A nanobody against a tail assembly chaperone

The binder covers a mostly helical surface on a tail assembly chaperone from Enterobacterales, where hydrophobic side chains lie among charged ones, many of them acidic. Every structure here is computed, and each effect comes from comparing predicted interfaces rather than from measurement.

Target sequence: MATKFTLNPKPTFKLSVSIPRPGEDDGVVTLIVRHKTRKQLKDMEDNLKRAAELVDGSADQVDAPLNYLAEIIESWNIDSEYNRDNLALLLENYPRAFDSIVSAYTKELYAVREKNS

Starting nanobody, 120 residues: QVQLVESGGGVVQPGRSLRLSCAASGFTGSLLGMGWYRQAPGKQRELVASIFKFLGTTNYADSVKGRFTISRDNSKNTMYLQMNSLKPEDTAVYYCATIRFYRRRLTTYWGQGTQVTVSS

Predicted structure:
Amino acid sequence: MATKFTLNPKPTFKLSVSIPRPGEDDGVVTLIVRHKTRKQLKDMEDNLKRAAELVDGSADQVDAPLNYLAEIIESWNIDSEYNRDNLALLLENYPRAFDSIVSAYTKELYAVREKNS
Amino acid sequence: QVQLVESGGGVVQPGRSLRLSCAASGFTGSLLGMGWYRQAPGKQRELVASIFKFLGTTNYADSVKGRFTISRDNSKNTMYLQMNSLKPEDTAVYYCATIRFYRRRLTTYWGQGTQVTVSS
């Protein structure tokens, strides 16, 4: 065995995400993502859901998807600097990017084990 | 344009069960979460149950915990609310709602509602 199992997971890990592109094959990007516990993810989802449900809070609703992804993503291999403005541009230019990233993230953390239980 | 169609409402006796369905259509992008709300006469609309897409996280109003179960069939974009052990205080119009993500916007869409009446 080359690697010892520990109770404390690494704070980050690599994630490959296939992002649909209009008129092209899917683009594959590599992200460095932060480990989140199920409780942390639940709290993040509750915040996103609250933002989506508030009729009065439409301005927060615009920023909520960026806040969600910013909690997860540390860096990426895209040929542009990883920052909030470029993350927003990714979401504007690739309508499926949010779903693709979060689906890949949760699948890597939890969904495979739930299917095999 | 997202369209939500509720079905399964009706009049039932206390202690009986109903299953509500909500079918979503006409969307681009992803539906992040779906939920059921209810509004009794003279009261404000309240959350009954919700389910979030990615973790399948569910939330229930305290008044329905253990009696109601929300579930989702992603293959049909359909959400269900199984309502067991119905009580007269569950009488309300039940609304389906969904949260859609498209580009940078989150939008909540509402169905027209289905009446549930629990009476002896």

Numbering is sequential along each chain, not by an antibody scheme, and residues are the binder's unless marked as the target's. All three binding loops take part at the start: CDR1 meets target F98 and D99, CDR2 spans the helices carrying target E45 and V102, and CDR3 reaches from target A52 to P95. Each candidate is built on the running best and compared with it.

Candidate 1 pairs S30D in CDR1 with R105K in CDR3. S30 rests against target D99, and R105 grazes target V62. Applied to this binder, the pair is predicted to be about neutral for binding. Neither new residue holds a steady contact, which suggests that the old contacts contribute little here. The starting design stays.

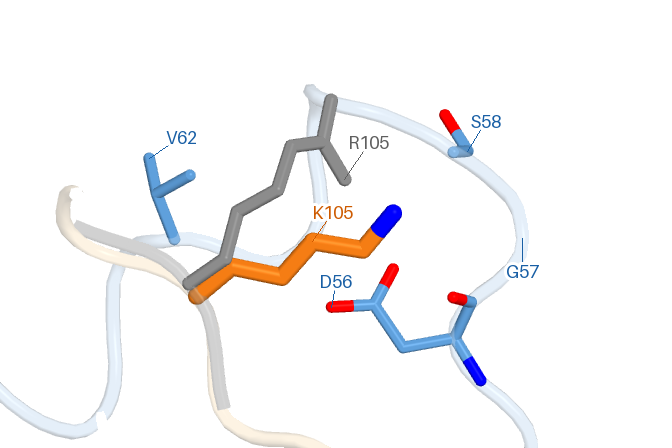
R105K near target D56, G57, S58 and V62, with the old side chain gray, the new one orange and target residues blue. The close-ups each come from a single predicted structure, whose polar contacts are dashed; a bond that most other predictions lack is treated as absent in the text.

Candidate 2 makes two CDR3 swaps, I99V and F101Y. I99 lies against target K49 and A52, and F101 against target P65 and F98. Per the model, binding moves upward relative to the running best. V99 keeps only target A52. Y101 retains the ring's contacts, adds target L91 and hydrogen-bonds to target D63, while L106 picks up target V55. A ring with a polar tip plausibly suits a hydrophobic patch with an acidic edge, though the credit cannot be divided. Both swaps are carried forward.

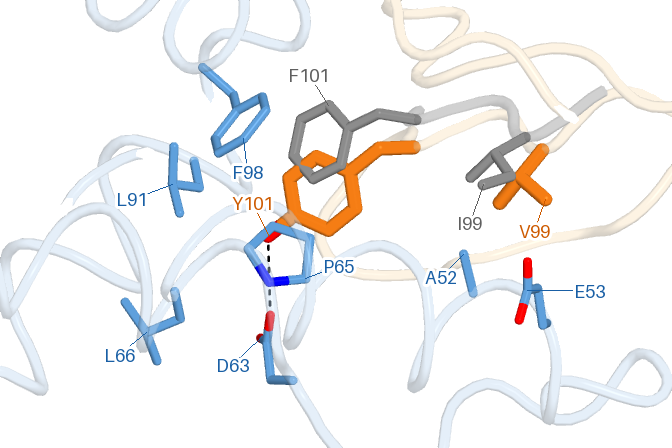
I99V and F101Y with target A52, D63, P65, L91 and F98.

Candidate 3 combines S50K in CDR2 with R105F. Neither old residue has a steady partner on the target. The swaps are predicted to weaken binding and are dropped. The binder cannot be placed with confidence, so there are no contacts to explain the loss.

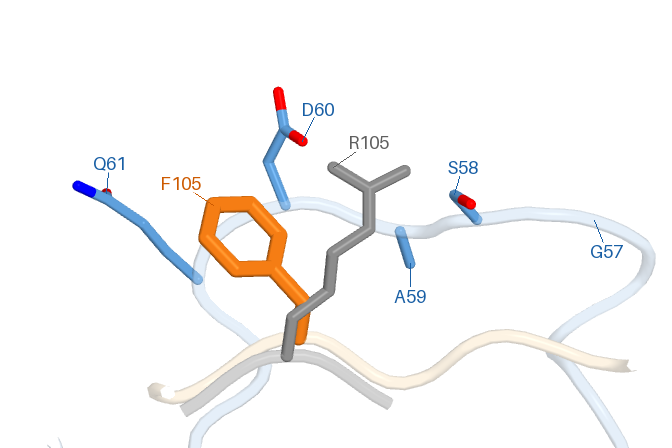
R105F beside the target stretch from G57 to Q61.

Candidate 4 brings in N59Y in CDR2 and T108W in CDR3. N59 brushes target K49 and E53, and T108 just reaches target A52 and V55. Modelled in complex with the target, the variant is seemingly no different as a binder. Y59 leans on target K49, W108 covers target A52 and E53 and bonds to the backbone of the former, and the L55 backbone bonds to target E45. The extra contact may only repay the cost of fitting larger rings. Neither swap is kept.

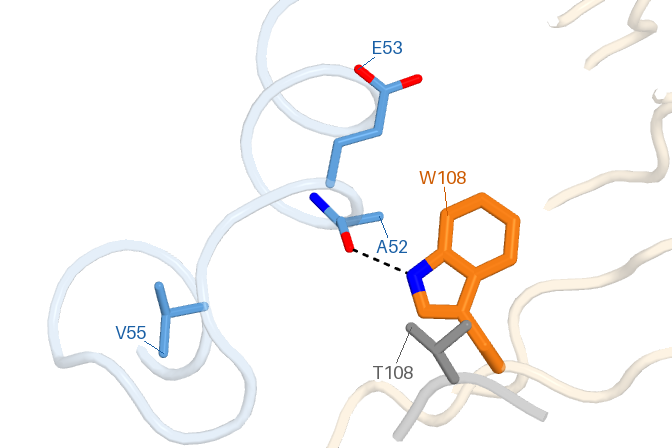
T108W with target A52, E53 and V55.

Candidate 5 is L55H in CDR2, where the leucine nestles among target L41, E45, T106 and Y110. Modelling suggests that the binder loses affinity. H55 hydrogen-bonds to target E45 and still touches target T106, but gives up target L41 and Y110. The polar bond probably cannot make up for the lost hydrophobic packing. L55 stays.

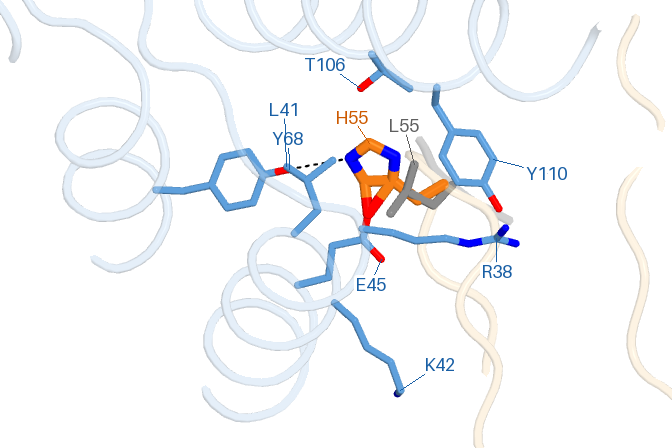
L55H among target L41, E45, T106 and Y110.

Candidate 6 puts two charges into CDR1, G29D and L32K. G29 skims target R96, and L32 sits against target L48 and F98. The pair is predicted to be strongly detrimental to binding and is discarded. No reliable pose emerges. A lysine forced into a hydrophobic site is one likely cause, but replacing the flexible glycine could also strain the loop.

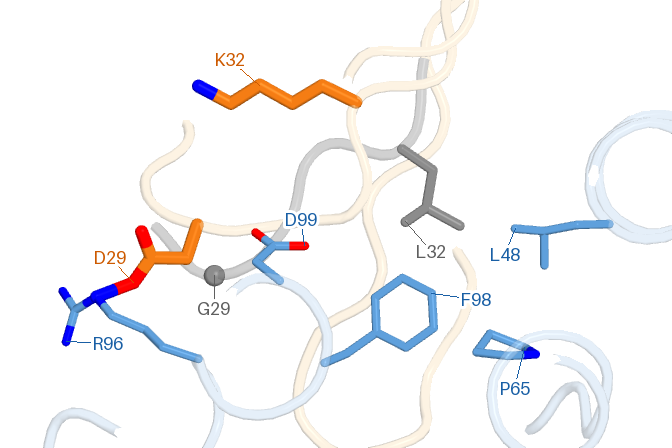
G29D and L32K near target L48, R96, F98 and D99.

Candidate 7 tries G29L with the CDR3 swap R103K. G29 lightly touches target R96, while R103 forms a salt bridge with target E92 and bonds to its backbone. Per the model, binding moves sharply downward, and the placement becomes uncertain. Lysine keeps the charge but lacks arginine's flat, hydrogen-bonding head, which may matter. So may the loss of G29, shared with the previous candidate. The running best is unchanged.

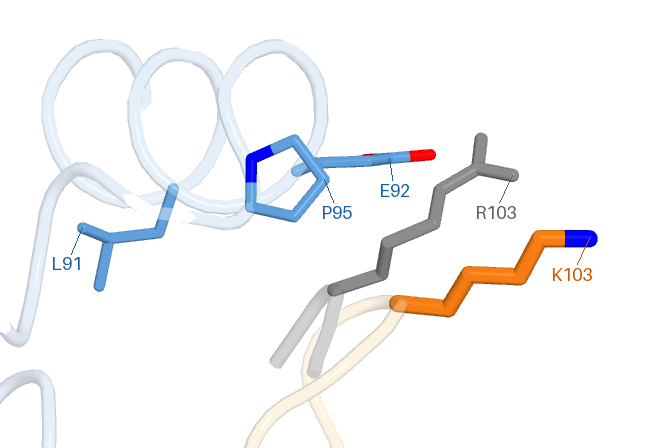
R103K with target L91, E92 and P95.

Candidate 8 introduces S50R and, in CDR3, Y102R. S50 has no stable contact, and the Y102 ring lies on target P95. The swaps are expected to weaken binding greatly and are not kept. Aromatic rings pack well against proline, so losing this one may hurt, but with two changes and no trustworthy pose that remains a guess.

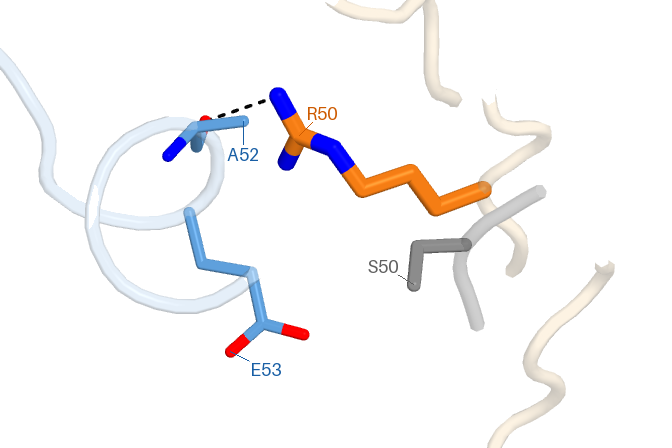
S50R near target A52 and E53.

Candidate 9 is R104F alone. This CDR3 arginine forms a salt bridge with target D63 and runs along target A88, L91 and E92. The modelled variant is seemingly a far weaker binder, and it finds no convincing position on the target. A rigid, uncharged ring probably suits this acid-flanked site poorly. R104 is retained.

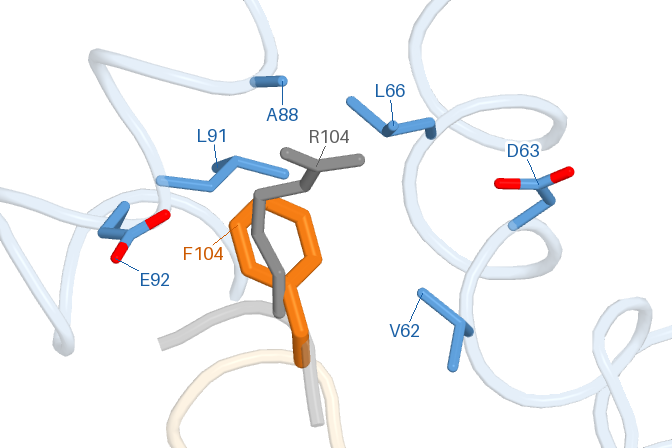
R104F among target D63, A88, L91 and E92.

Candidate 10 joins S50K to Y102W. S50 makes no lasting contact, and Y102 rests on target P95. Modelling suggests a loss of affinity. K50 forms a salt bridge with target E53, and W102 stays on the proline. Contacts along CDR3 change: R104 gains backbone bonds to target Q61 and V62 but leaves target A88, R105 pairs with target D60, and Y101 and R103 lose their hydrogen bonds to target D63 and E92. The exchange appears unfavorable overall, with neither swap singled out, and both are dropped.

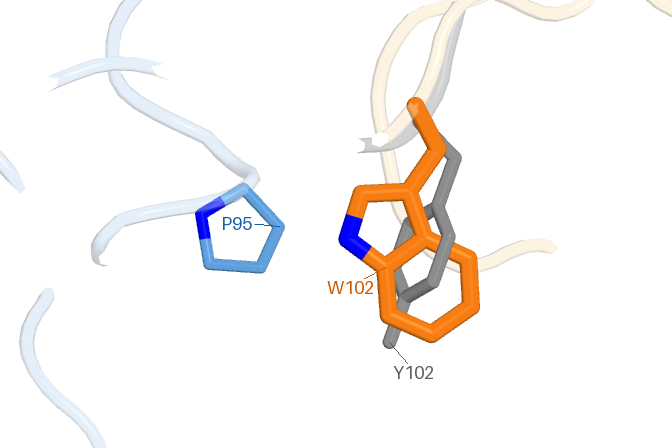
Y102W beside target P95.

Candidate 11, R104G, removes the side chain that pairs with target D63 and touches target A88, L91 and E92. Applied to this binder, it is predicted to be detrimental to binding. G104 only grazes target V62, and Y101 loses its bond to target D63, although L106 gains target A51. With phenylalanine and glycine both falling short, the site seems to favor arginine's combination of charge and reach. The swap is rejected.

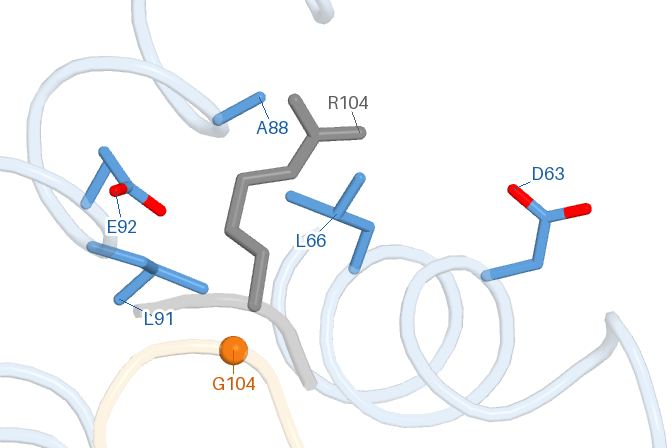
R104G with target D63, L66, A88, L91 and E92.

Candidate 12 combines R104G with R105K, again replacing the partner of target D63 along with a neighbor that has no steady contact. Per the model, binding moves downward relative to the running best. Neither new residue engages the target. The Y101 bond to target D63 goes, while the L55 backbone gains one to target E45. Losing R104 is probably explanation enough, and both arginines stay.

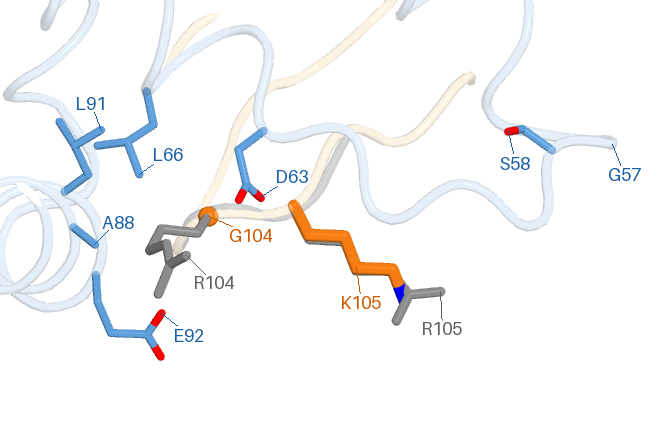
R104G and R105K near target G57, S58, D63, A88 and E92.

Candidate 13 makes G33V in CDR1 and F54Y in CDR2. G33 has no regular partner, and F54 lies on target F98, D99 and V102. The swaps are predicted to improve binding greatly. V33 now meets target K49, and Y54 keeps the ring's contacts while adding target S103 and a hydrogen bond to target D99. The valine may fill a gap and the hydroxyl may satisfy a nearby acid, though neither is tested alone. Y101 loses its bond to target D63, so that bond appears dispensable. This becomes the running best.

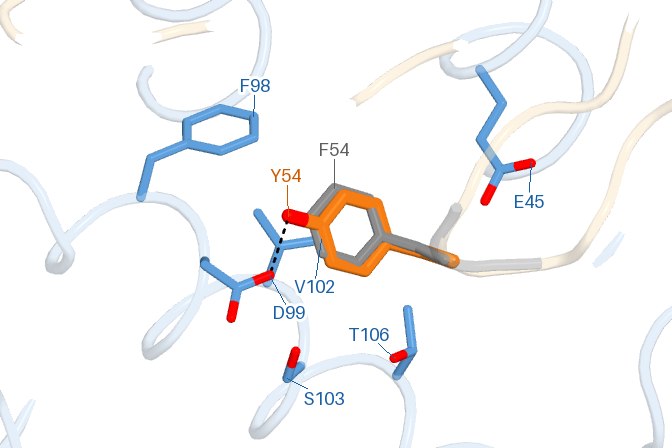
F54Y with target F98, D99, V102 and S103.

Candidate 14 pairs L55I with R103G. L55 touches target L41, E45, T106 and Y110, its backbone bonding to the glutamate, and R103 holds target E92 and lies on target P95. In the modelled complex, the variant is seemingly a weaker binder. I55 keeps the packing partners but not the backbone bond, and G103 scarcely reaches the target. R105 gains a salt bridge with target D60, while S30 leaves target D99 and F52 leaves target K49. The missing arginine is a plausible cause, but either swap could contribute. Neither is kept.

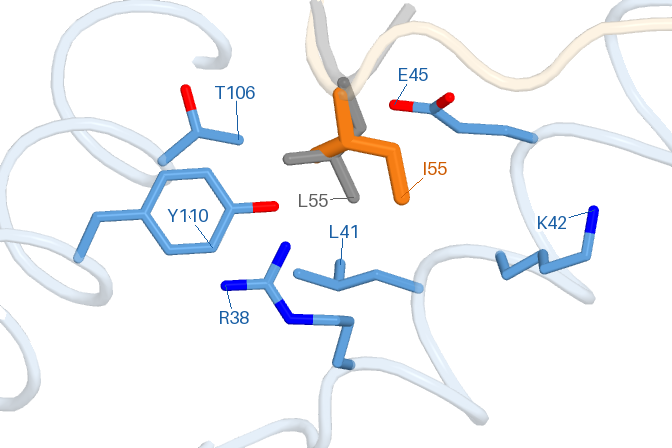
L55I among target L41, E45, T106 and Y110.

Candidate 15 changes two leucines, L32I and L55I. L32 touches target F98, and L55 occupies its site between target L41, E45, T106 and Y110. Modelling suggests that affinity falls. I32 reaches target L48 as well as F98, and Y101 regains its bond to target D63, but I55 again lacks the backbone bond to target E45. Isoleucine branches closer to the backbone and may fit less comfortably at one or both sites. The leucines stay.

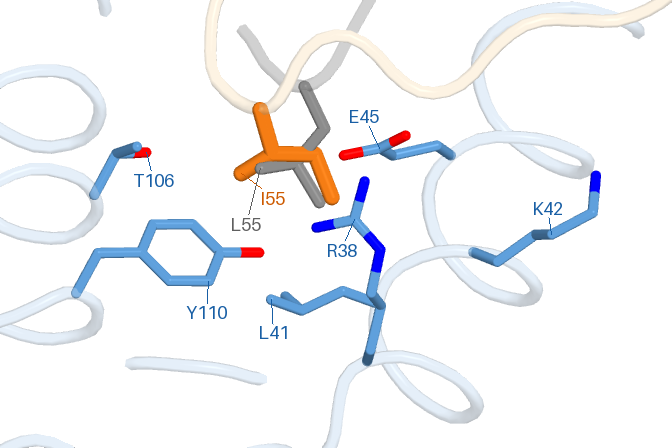
L55I with target R38, L41, K42, E45, T106 and Y110.

Candidate 16 enlarges two CDR2 residues with S50R and N59W. In the running best, S50 hydrogen-bonds to target E53 and N59 brushes target K49. The pair is predicted to be detrimental to binding. R50 lies against target K49 and forms a salt bridge with target E53, while W59 finds no steady partner. The binder shifts, taking V33 off target K49 and L106 off target A52, perhaps because of the added bulk. Both swaps are set aside.

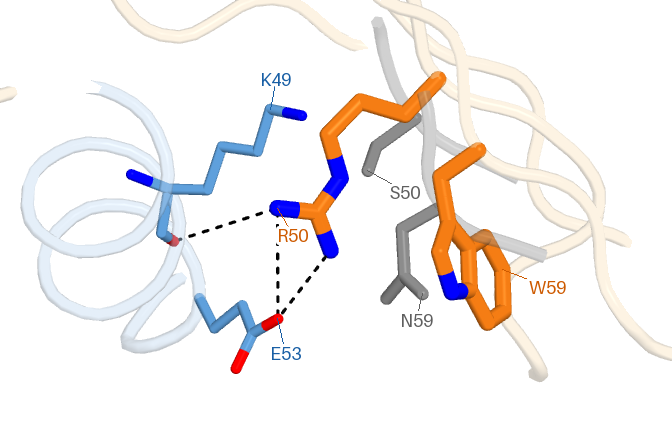
S50R and N59W near target K49 and E53.

Candidate 17 is F52N in CDR2, where the ring covers target E45, L48 and K49. Per the model, binding moves steeply downward. N52 makes only glancing contact with target E45, T57 loses its bond to that residue, and R103 leaves target P95. New bonds from S30 to the target D99 backbone and from Y101 to target D63 do not compensate. The ring probably buries the leucine and the carbon stems of its charged neighbors, which a small amide cannot do. F52 stays.

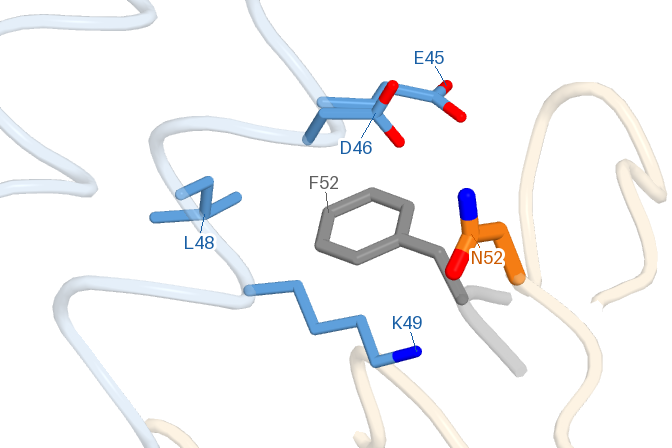
F52N with target E45, D46, L48 and K49.

Candidate 18 is V99T, at the CDR3 position that touches target A52. The swap is predicted to improve binding. T99 keeps that contact, and the differences lie elsewhere: framework R45 forms a salt bridge with target D56, the T57 backbone bonds to target E45, and Y101 meets target V62, while L106 leaves target A52 and P65. Threonine is shaped like valine but polar, and may let the loop settle differently, since its own contact does not explain the gain. The swap is carried forward.

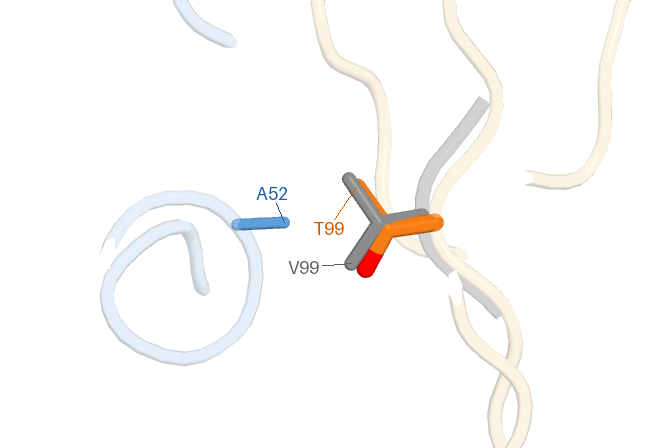
V99T beside target A52.

Candidate 19 is R103G alone, removing a side chain that now rests on target P95. Modelled with the target, the variant is seemingly a much weaker binder. G103 only skims target L91, E92 and P95. Over in CDR2, Y54 leaves target T106, and L55 and T57 lose their backbone bonds to target E45, although V33 gains target A52 and framework L47 gains target E53. Glycine probably both removes packing and loosens CDR3, unsettling the wider interface. R103 is retained.

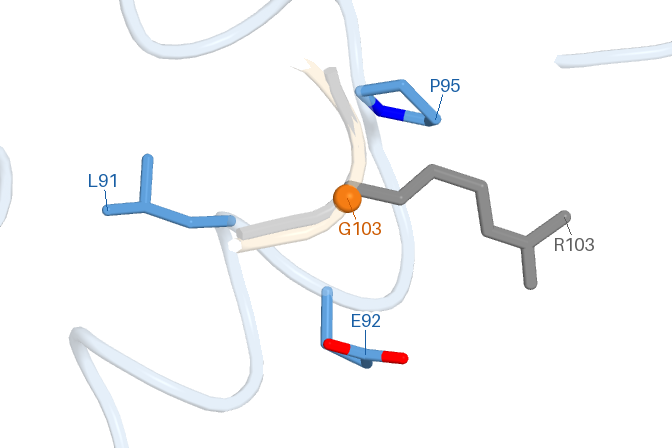
R103G with target L91, E92 and P95.

The overall best is candidate 18, which differs from the start by G33V, F54Y, I99T and F101Y. Its interface is modelled with confidence, and it is predicted to bind far better than the starting design.

Final sequence: QVQLVESGGGVVQPGRSLRLSCAASGFTGSLLVMGWYRQAPGKQRELVASIFKYLGTTNYADSVKGRFTISRDNSKNTMYLQMNSLKPEDTAVYYCATTRYYRRRLTTYWGQGTQVTVSS

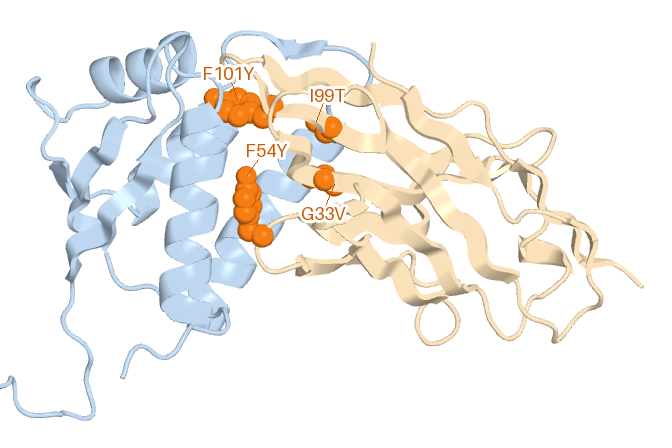
The whole final complex, with the target pale blue, the binder pale orange and the side chains changed by G33V, F54Y, I99T and F101Y as orange spheres.

Against this target, the predictions favor hydrophobic packing on the helices, edged with groups that can bond to the surrounding acids. In CDR2 that means an aromatic ring at 52 over target E45, L48 and K49, and leucine at 55 against target L41 and Y110. Tyrosine is favored at 54, beside target D99, and at 101, on target P65, L91 and F98, as is valine at 33 against target K49, although each arrives as half of a pair. In CDR3, single swaps support threonine at 99, arginine at 103 by target P95, and arginine at 104 paired with target D63.

The predictions argue against a small polar residue at 52, histidine at 55, glycine at 103 or 104, and phenylalanine at 104. On the less certain evidence of paired swaps, they also favor keeping G29, L32 and Y102, and avoiding isoleucine at 55 and long basic side chains at 50. An added salt bridge or a larger ring is no guarantee of a predicted gain, and the favored changes are modest ones that leave most of the existing packing in place.